# Interface edits in a nanobody against an N-acetyltransferase domain-containing protein

The target is an N-acetyltransferase domain-containing protein from the Terrabacteria group.

Target sequence: MVPGNTDIANYSSFNNMVDRLNCSEVDEGFVPTTTLFYFKDSIIIGAVDIRHQLNDKLSNIGGHVGYGVAKSYRGKGYATILLEKALDELKTLNVEVVLMTCNPLNFASQTVMKKCGGYQIESYIKKNGKPVHRYHIPNTK

Starting nanobody, numbered sequentially along the chain: QVQLQESGGGLVQPGGSLRLSCAASGTDYILLHLGWYRQAPGKERELVASIGFVGMADYAESVEGRFTISRDNVKNTLYLQMNSLKPEDTAMYYCRDFRSGSWGQGTQVTVSS

Backbone model:
Amino acid sequence: MVPGNTDIANYSSFNNMVDRLNCSEVDEGFVPTTTLFYFKDSIIIGAVDIRHQLNDKLSNIGGHVGYGVAKSYRGKGYATILLEKALDELKTLNVEVVLMTCNPLNFASQTVMKKCGGYQIESYIKKNGKPVHRYHIPNTK
Amino acid sequence: QVQLQESGGGLVQPGGSLRLSCAASGTDYILLHLGWYRQAPGKERELVASIGFVGMADYAESVEGRFTISRDNVKNTLYLQMNSLKPEDTAMYYCRDFRSGSWGQGTQVTVSS
């Protein structure tokens, strides 16, 4: 994945570019978000989207954090780094318990959540009857 | 300057489905948050769904469970899969790049019995 020249040519570390989408207060049902990127050799190898707060729906499915790692860089610890940086960002927003959700078959993501201190809480059952695993990650201190 | 072009609108019966696409071009920066808005005649434009770079999506309550937003970061294309369409979904649908504030030209969706 190779983004445009202007954004990438100037980045050499995870926090070189941050987009803070402040959704308008008139857009009910939506929450503010931040995206952080991990750059290596001028390419994006991973990113994390961070919701600053949850509404009722997101407290059931969705949670605070979603991340992705480019296919060729998976299994090398970058997901843990991305989640740790997301936790740091959420700490500055006074989010003391981070919620993440995932497909029960996403074992890699669940491993990363546990490495970061996460523990499973009660699953949510979607309208189609399929469960969503939910994790709390303590984010104090 | 980013150029946004919607497509995939049309006339469909209640209960039907449509898939909208929004192709982005002419940009030298990363597209971050993207969204689909709609505007029915006589109403204000409203945000229907938004999606972050890694695929975290949010939806308006009125479309939750029926619409799915997605993106292809290689093709710089935003999608809206619309299922179980209702007459009240009739509107002009616009894609938006939140970073630049740019809008597409819109694509009409009409749901009628």
């Amino acid at each position: 994945m190779v983004p445009g020249n202007t954004d990438i040519a100037n980045y050499s570390s995870f926090n070189n570019m941050v987009d803070r989408l402040n959704c308008s207060e008139v857009d009910e049902g939506f929450v503010p978000t931040t995206t952080l990127f991990y750059f290596k050799d001028s390419i994006i190898i991973g990113a994390v989207d961070i919701r600053h707060q949850l509404n009722d729906k997101l407290s059931n499915i969705g949670g605070h954090v979603g991340y992705g790692v480019a296919k060729s860089y998976r299994g090398k610890g970058y997901a843990t780094i991305l989640l740790e940086k997301a936790l740091d960002e959420l700490k500055t927003l006074n989010v003391e318990v981070v919620l993440m959700t995932c497909n029960p078959l996403n074992f890699a993501s669940q491993t990363v959540m546990k490495k970061c201190g996460g523990y499973q809480i009660e699953s949510y059952i979607k309208k189609n009857g399929k469960p969503v695993h939910r994790y709390h990650i303590p984010n104090t201190k | 300057q980013v150029q946004l072009q919607e497509s995939g609108g049309g006339l469909v019966q209640p209960g039907g489905s449509l898939r909208l696409s929004c192709a982005a071009s002419g940009t030298d920066y990363i597209l971050l948050h993207l969204g689909w808005y709609r505007q029915a005649p006589g109403k204000e434009r409203e945000l229907v769904a938004s999606i972050g770079f890694v695929g975290m999506a949010d939806y308006a309550e009125s479309v939750e469970g029926r619409f799915t937003i997605s993106r292809d970061n290689v093709k710089n294309t935003l999608y809206l899969q619309m299922n179980s369409l209702k007459p009240e979904d009739t509107a002009m649908y616009y894609c938006r790049d939140f970073r630049s504030g740019s809008w597409g030209q819109g694509t009409q969706v009409t749901v009628s019995s």

All structures and binding effects here are computed, and would take experiments to confirm.

## CDR2 and the target strands around Asp49

In step 1, the G52V/V54Q variant is predicted to recognize the target far more poorly than the starting design, which remains the baseline. Both sites lie in CDR2. Gly52 grazes target Asp49, while Val54 rests against target Ala47, Asp49, Gly66 and Tyr67 and makes a backbone hydrogen bond to Asp49. The variant has no reliable pose. A longer, polar glutamine may suit this strand surface badly, but the added bulk at 52 could also be responsible.

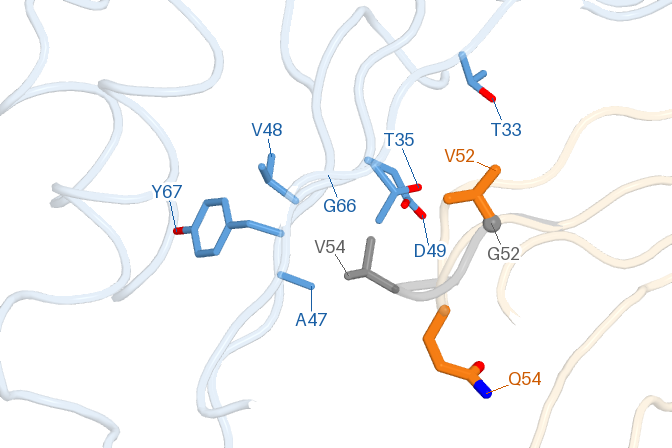
V54Q and G52V, laid onto the earlier pose near target Ala47, Asp49 and Tyr67, with old side chains gray, new ones orange and target residues blue. Here and below, any dashes link polar atoms that lie close in one sampled model; the text goes by what most predictions agree on, which may be fewer bonds.

Step 2, Y29K with M56T, is unfavorable for predicted binding. CDR1 position 29 has no lasting target contact before or after. Met56 in CDR2 spans target Asp49, Arg51, Val65 and Gly66, whereas threonine reaches only Arg51, suggesting that length matters. The pose shifts, and although some contacts form elsewhere, binder Ala57 loses its backbone hydrogen bond to target Arg51.

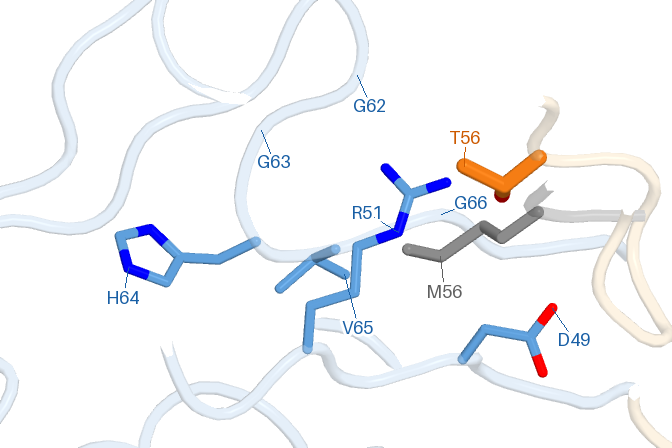
M56T beside target Asp49, Arg51, Val65 and Gly66.

In step 3, V54F and M56F sharply reduce predicted binding. Both original residues lie against target Asp49 and Gly66, and the variant cannot be placed with confidence. Two rigid rings may crowd a surface that accommodates a compact valine and a flexible methionine.

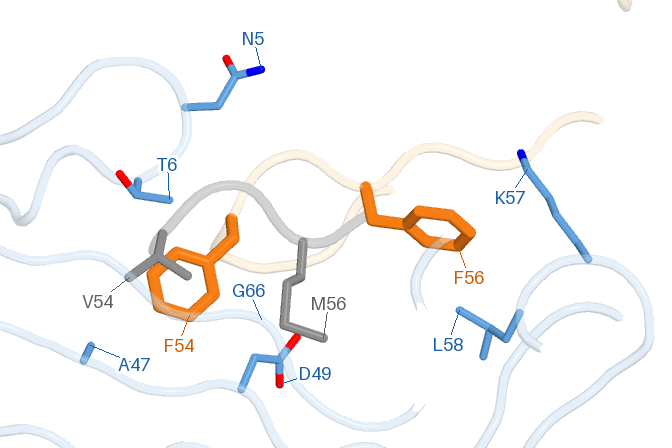
V54F and M56F with target Ala47, Asp49, Leu58 and Gly66.

In the M56D/D58G variant of step 4, computed recognition is poorer than in the baseline. Asp56 trades methionine's packing for a salt bridge with target Arg51, but sits near the like charge of target Asp49. Binder Asp58 packs against target Phe30 and pairs with Arg51, while glycine merely brushes target Lys57. The pose shifts, and repulsion and lost contacts plausibly outweigh the new salt bridge.

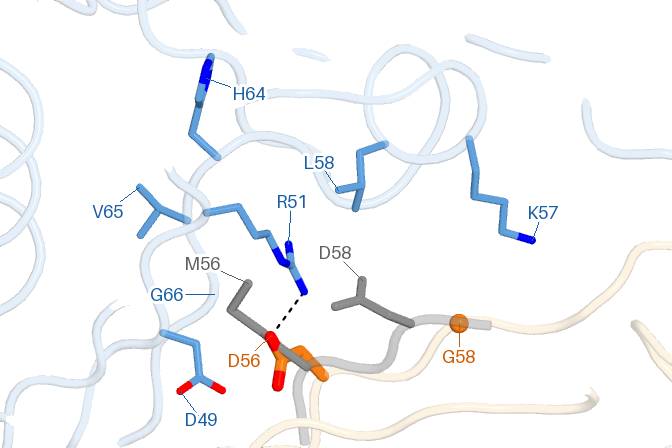
M56D and D58G near target Asp49, Arg51 and Lys57.

Step 5, Y29R with V54L, is strongly unfavorable for modelled binding, and no dependable pose emerges. Because Tyr29 has no steady target contact, suspicion falls on Leu54, which may fit valine's site near target Ala47 and Tyr67 poorly. The paired edits cannot establish this.

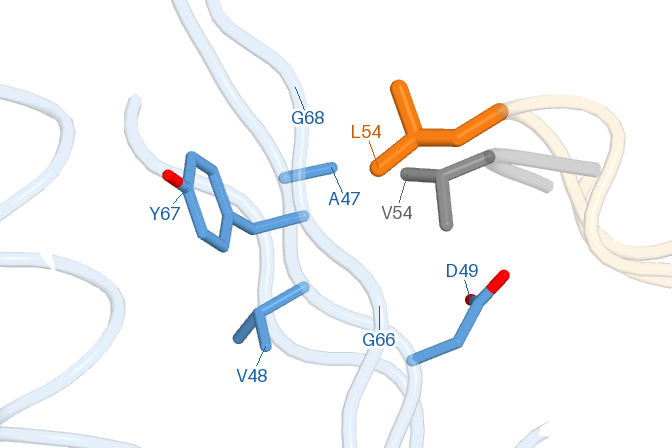
V54L with target Ala47, Asp49, Gly66 and Tyr67.

## CDR1 near target Thr33

In step 6, D28T and H33Q boost predicted binding, and both enter the baseline. Position 28 makes no steady target contact in either form. Gln33 keeps histidine's packing against target Leu21 and its hydrogen bond to target Thr33, but no longer packs against Thr33. Binder Ile30 also loses target Met17. These contacts do not explain the gain.

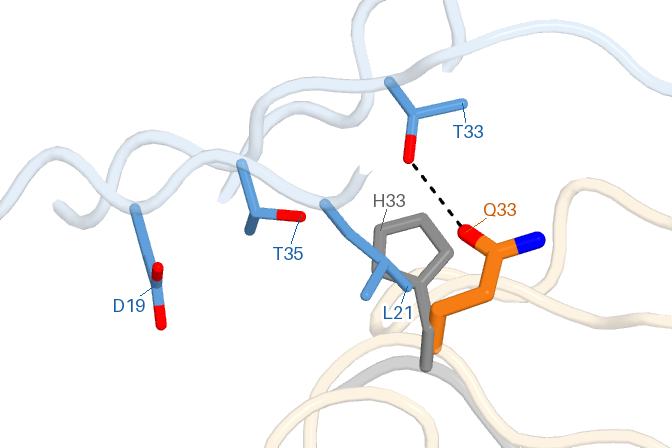
H33Q among target Asp19, Leu21, Thr33 and Thr35.

## CDR2 and its neighboring loops

In the G52D/D58Y variant of step 7, predicted recognition is far poorer than in the baseline. With no trustworthy pose, only the old contacts offer clues. Asp52 would bring negative charge toward target Asp49, and Tyr58 cannot keep the salt bridge with target Arg51.

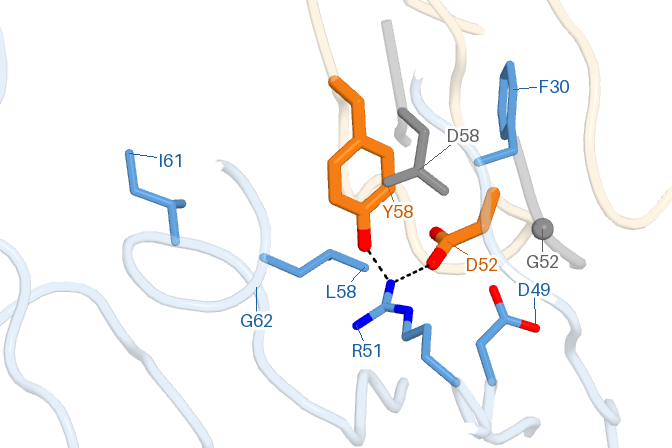
D58Y and G52D with target Phe30, Asp49 and Arg51.

Step 8, I30W with D58E, is expected to be unfavorable for binding. Ile30 in CDR1 lies against target Phe37 and Ile44. Tryptophan keeps Ile44 but exchanges Phe37 for the polar target Asn5. Glu58 preserves aspartate's contacts with target Phe30 and Arg51, so lost hydrophobic packing at 30 is the likelier cause.

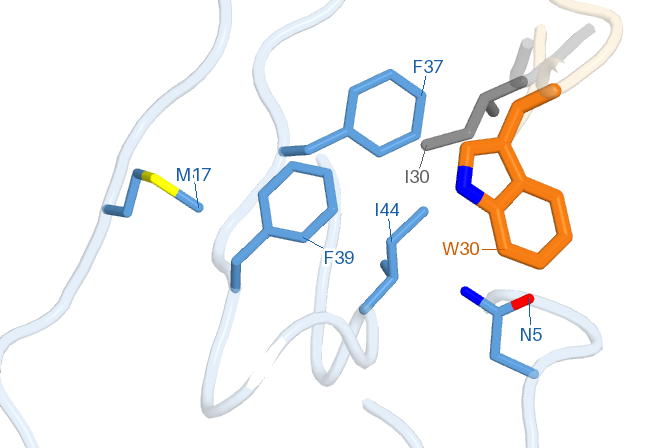
I30W near target Asn5, Phe37, Phe39 and Ile44.

The effect of V54L and R99G in step 9 is to reduce computed binding greatly. Arg99 in CDR3 only skims target Asp19, whereas Val54 is closely packed. This second Leu54 variant also lacks a credible pose, which strengthens the inference that hydrophobicity alone is insufficient at 54.

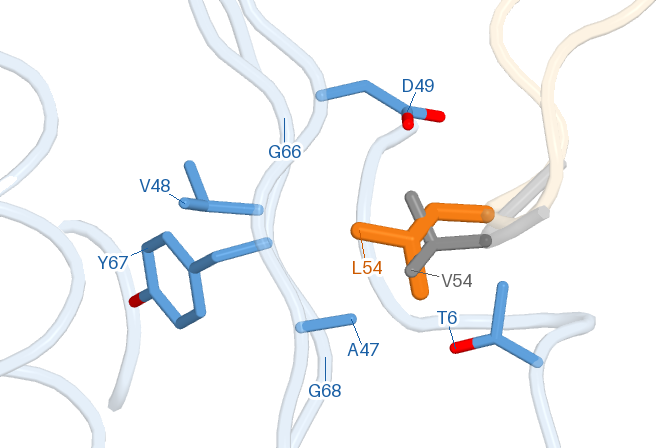
V54L beside target Ala47, Val48, Asp49 and Tyr67.

In step 10, the S50M/V54Y variant shows much poorer predicted recognition than the baseline. Ser50 in CDR2 lightly touches target Phe30, and the variant has no reliable placement. Both edits add bulk, and tyrosine may be too large for valine's site, as suspected for phenylalanine.

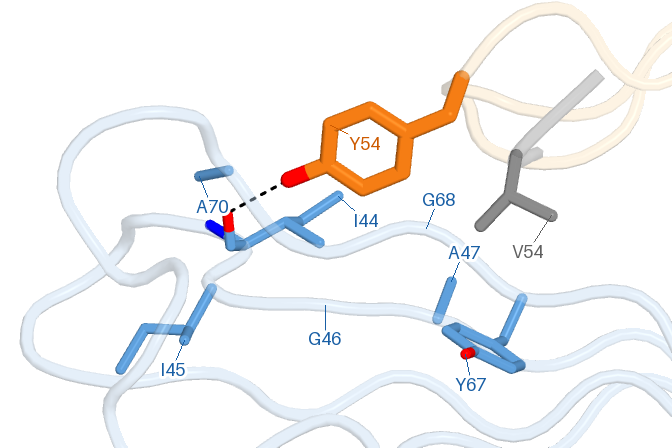
V54Y with target Ile44, Ala47, Tyr67 and Gly68.

Step 11, G52R with V54I, is unfavorable for modelled binding. Arg52 adds a hydrogen bond to target Thr35 and a salt bridge with target Asp49. Ile54, branched at the beta carbon like valine, keeps the same packing partners but loses the backbone bond to Asp49. The pose shifts, bringing new salt bridges elsewhere while breaking the hydrogen bond from binder Gln33 to target Thr33. The added charge pairs apparently do not repay these losses.

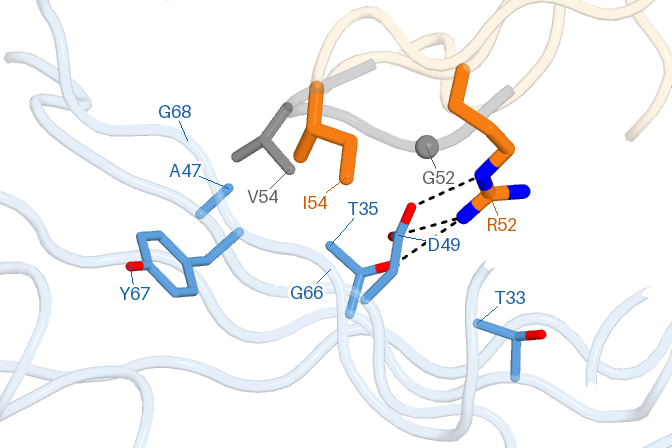
V54I and G52R near target Thr35, Ala47, Asp49 and Tyr67.

## CDR1 at target Leu21 and CDR2 at target Lys57

In step 12, L32G and Y59L greatly boost predicted binding, and both join D28T and H33Q in the baseline. Leu32 contacts target Asp19 and Phe37, whereas glycine only grazes target Leu21. Position 59 keeps its backbone hydrogen bond to Lys57 in a target helix.

The gains appear at unedited residues. Binder Met56 adds a backbone hydrogen bond to target Asp49 and packs against Ile50 while losing Gly66, and framework Leu47 picks up target Asp27. Smaller side chains may let CDR2 settle better along the target strand, though neither edit can be credited alone.

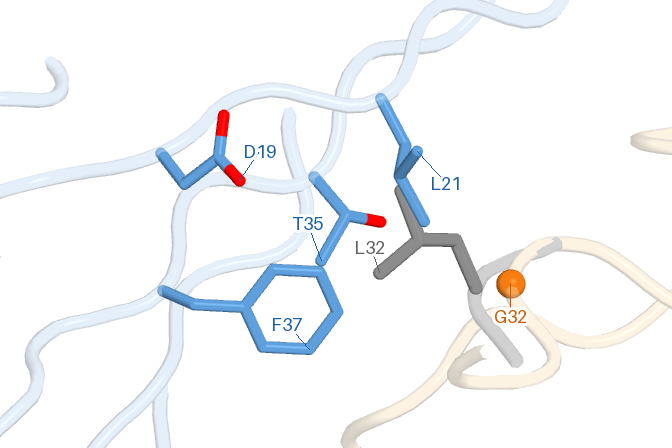
L32G with target Asp19, Leu21, Thr35 and Phe37.

## CDR3 near target Cys23 and Glu25

In the R96K/F98L variant of step 13, predicted recognition is poorer than in the new baseline. Arg96 forms a salt bridge with target Glu25, but lysine holds no steady contact, perhaps because it lacks arginine's reach and forked tip. Leu98 retains phenylalanine's contact with target Cys23. The pose shifts, and binder Met56 loses its backbone bond to target Asp49.

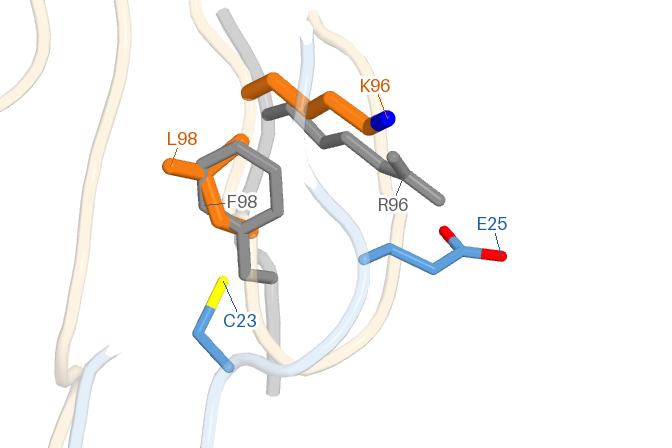
F98L and R96K beside target Cys23 and Glu25.

## The hydrophobic patch around target Phe37

Step 14, I30L with F53I, is unfavorable for computed binding. Ile30 now contacts target Tyr11, Phe37, Phe39 and Ile44, and leucine misses Tyr11. In CDR2, Ile53 keeps target Phe37 and the backbone bond to Asp49, but gives up the ring's contacts with target Pro3 and Ala47. Binder Met56 again loses its backbone bond. A new salt bridge from binder Arg99 to target Asp19 seems insufficient compensation.

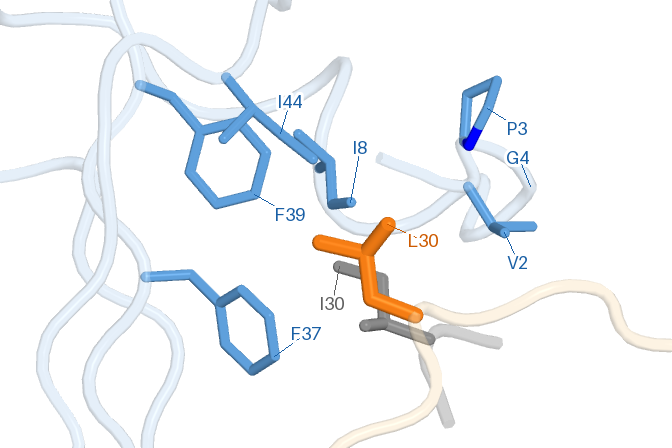
I30L near target Phe37, Phe39 and Ile44.

In step 15, G32T and F53V reduce expected binding. Thr32, like glycine, scarcely meets target Leu21. Val53 retains target Phe37 and the Asp49 backbone bond and gains Thr35, but loses Pro3 and Ala47. Binder Ile30 also parts from target Phe37, Phe39 and Ile44. Together with step 14, this suggests that the patch suits an aromatic ring at 53, although Thr32 may contribute.

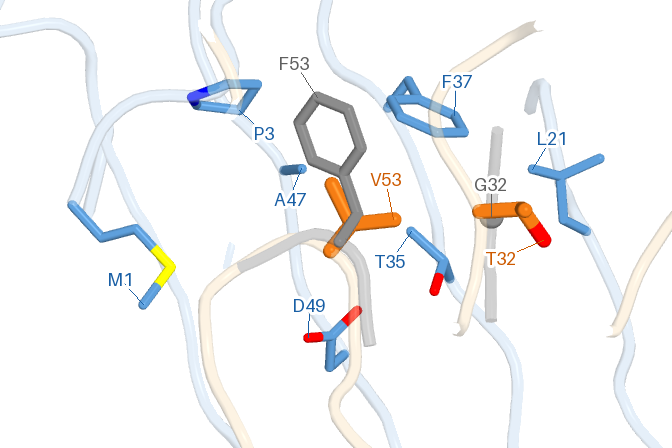
F53V and G32T with target Pro3, Leu21, Thr35, Phe37 and Ala47.

## The CDR2 backbone along target Asp49, Arg51 and Lys57

In the G52S/L59Y variant of step 16, modelled recognition is far poorer than in the baseline. Ser52 packs against and hydrogen-bonds to target Asp49, but the restored Tyr59 only brushes target Phe30 and Lys57, losing its backbone bond. The backbone bonds from binder Met56 to target Asp49 and from binder Ala57 to target Arg51 also disappear, which probably explains the decline. Tyrosine supports the Lys57 bond in earlier designs, so it cannot simply take the blame.

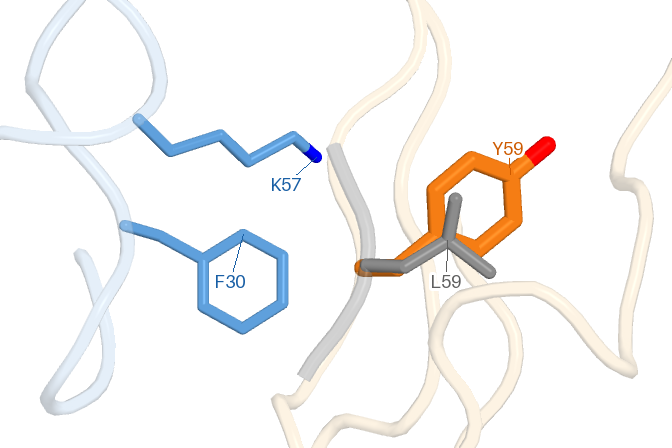
L59Y beside target Phe30 and Lys57.

## The whole interface

The best design is that of step 12, carrying D28T, L32G, H33Q and Y59L. It is predicted to bind far better than the starting nanobody, with a confidently modelled interface.

Final sequence: QVQLQESGGGLVQPGGSLRLSCAASGTTYILGQLGWYRQAPGKERELVASIGFVGMADLAESVEGRFTISRDNVKNTLYLQMNSLKPEDTAMYYCRDFRSGSWGQGTQVTVSS

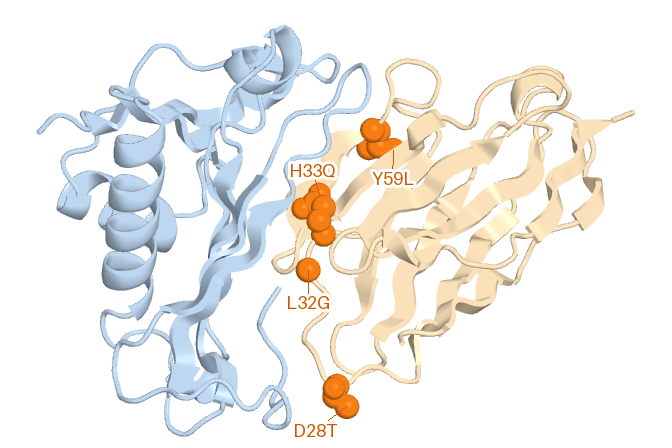
The final complex, with the target pale blue, the binder pale orange and side chains that differ from the start as orange spheres.

The predictions favor a binder whose CDR2 backbone stays hydrogen-bonded to the target: positions 53, 54 and 56 to Asp49, 57 to Arg51, and 59 to Lys57. Around these bonds they favor an aromatic ring at 53, a compact valine at 54, a long, flexible methionine at 56, and isoleucine at 30 against the target's Phe37 patch. Binder Asp58, Glu64 and Arg96 complement target Arg51, Lys57 and Glu25, respectively, while glutamine at 33 hydrogen-bonds to target Thr33. Glycine at 32 and leucine at 59 are favored as a pair, and glycine is best kept at 52.

The predictions disfavor larger residues at 54, smaller aliphatic ones at 53, tryptophan at 30, lysine at 96, and negative charge beside target Asp49. Because every step changes two residues, these single-position preferences remain inferences. The recurring pattern is that new side-chain contacts do not improve predicted binding when the CDR2 backbone loses hydrogen bonds in exchange.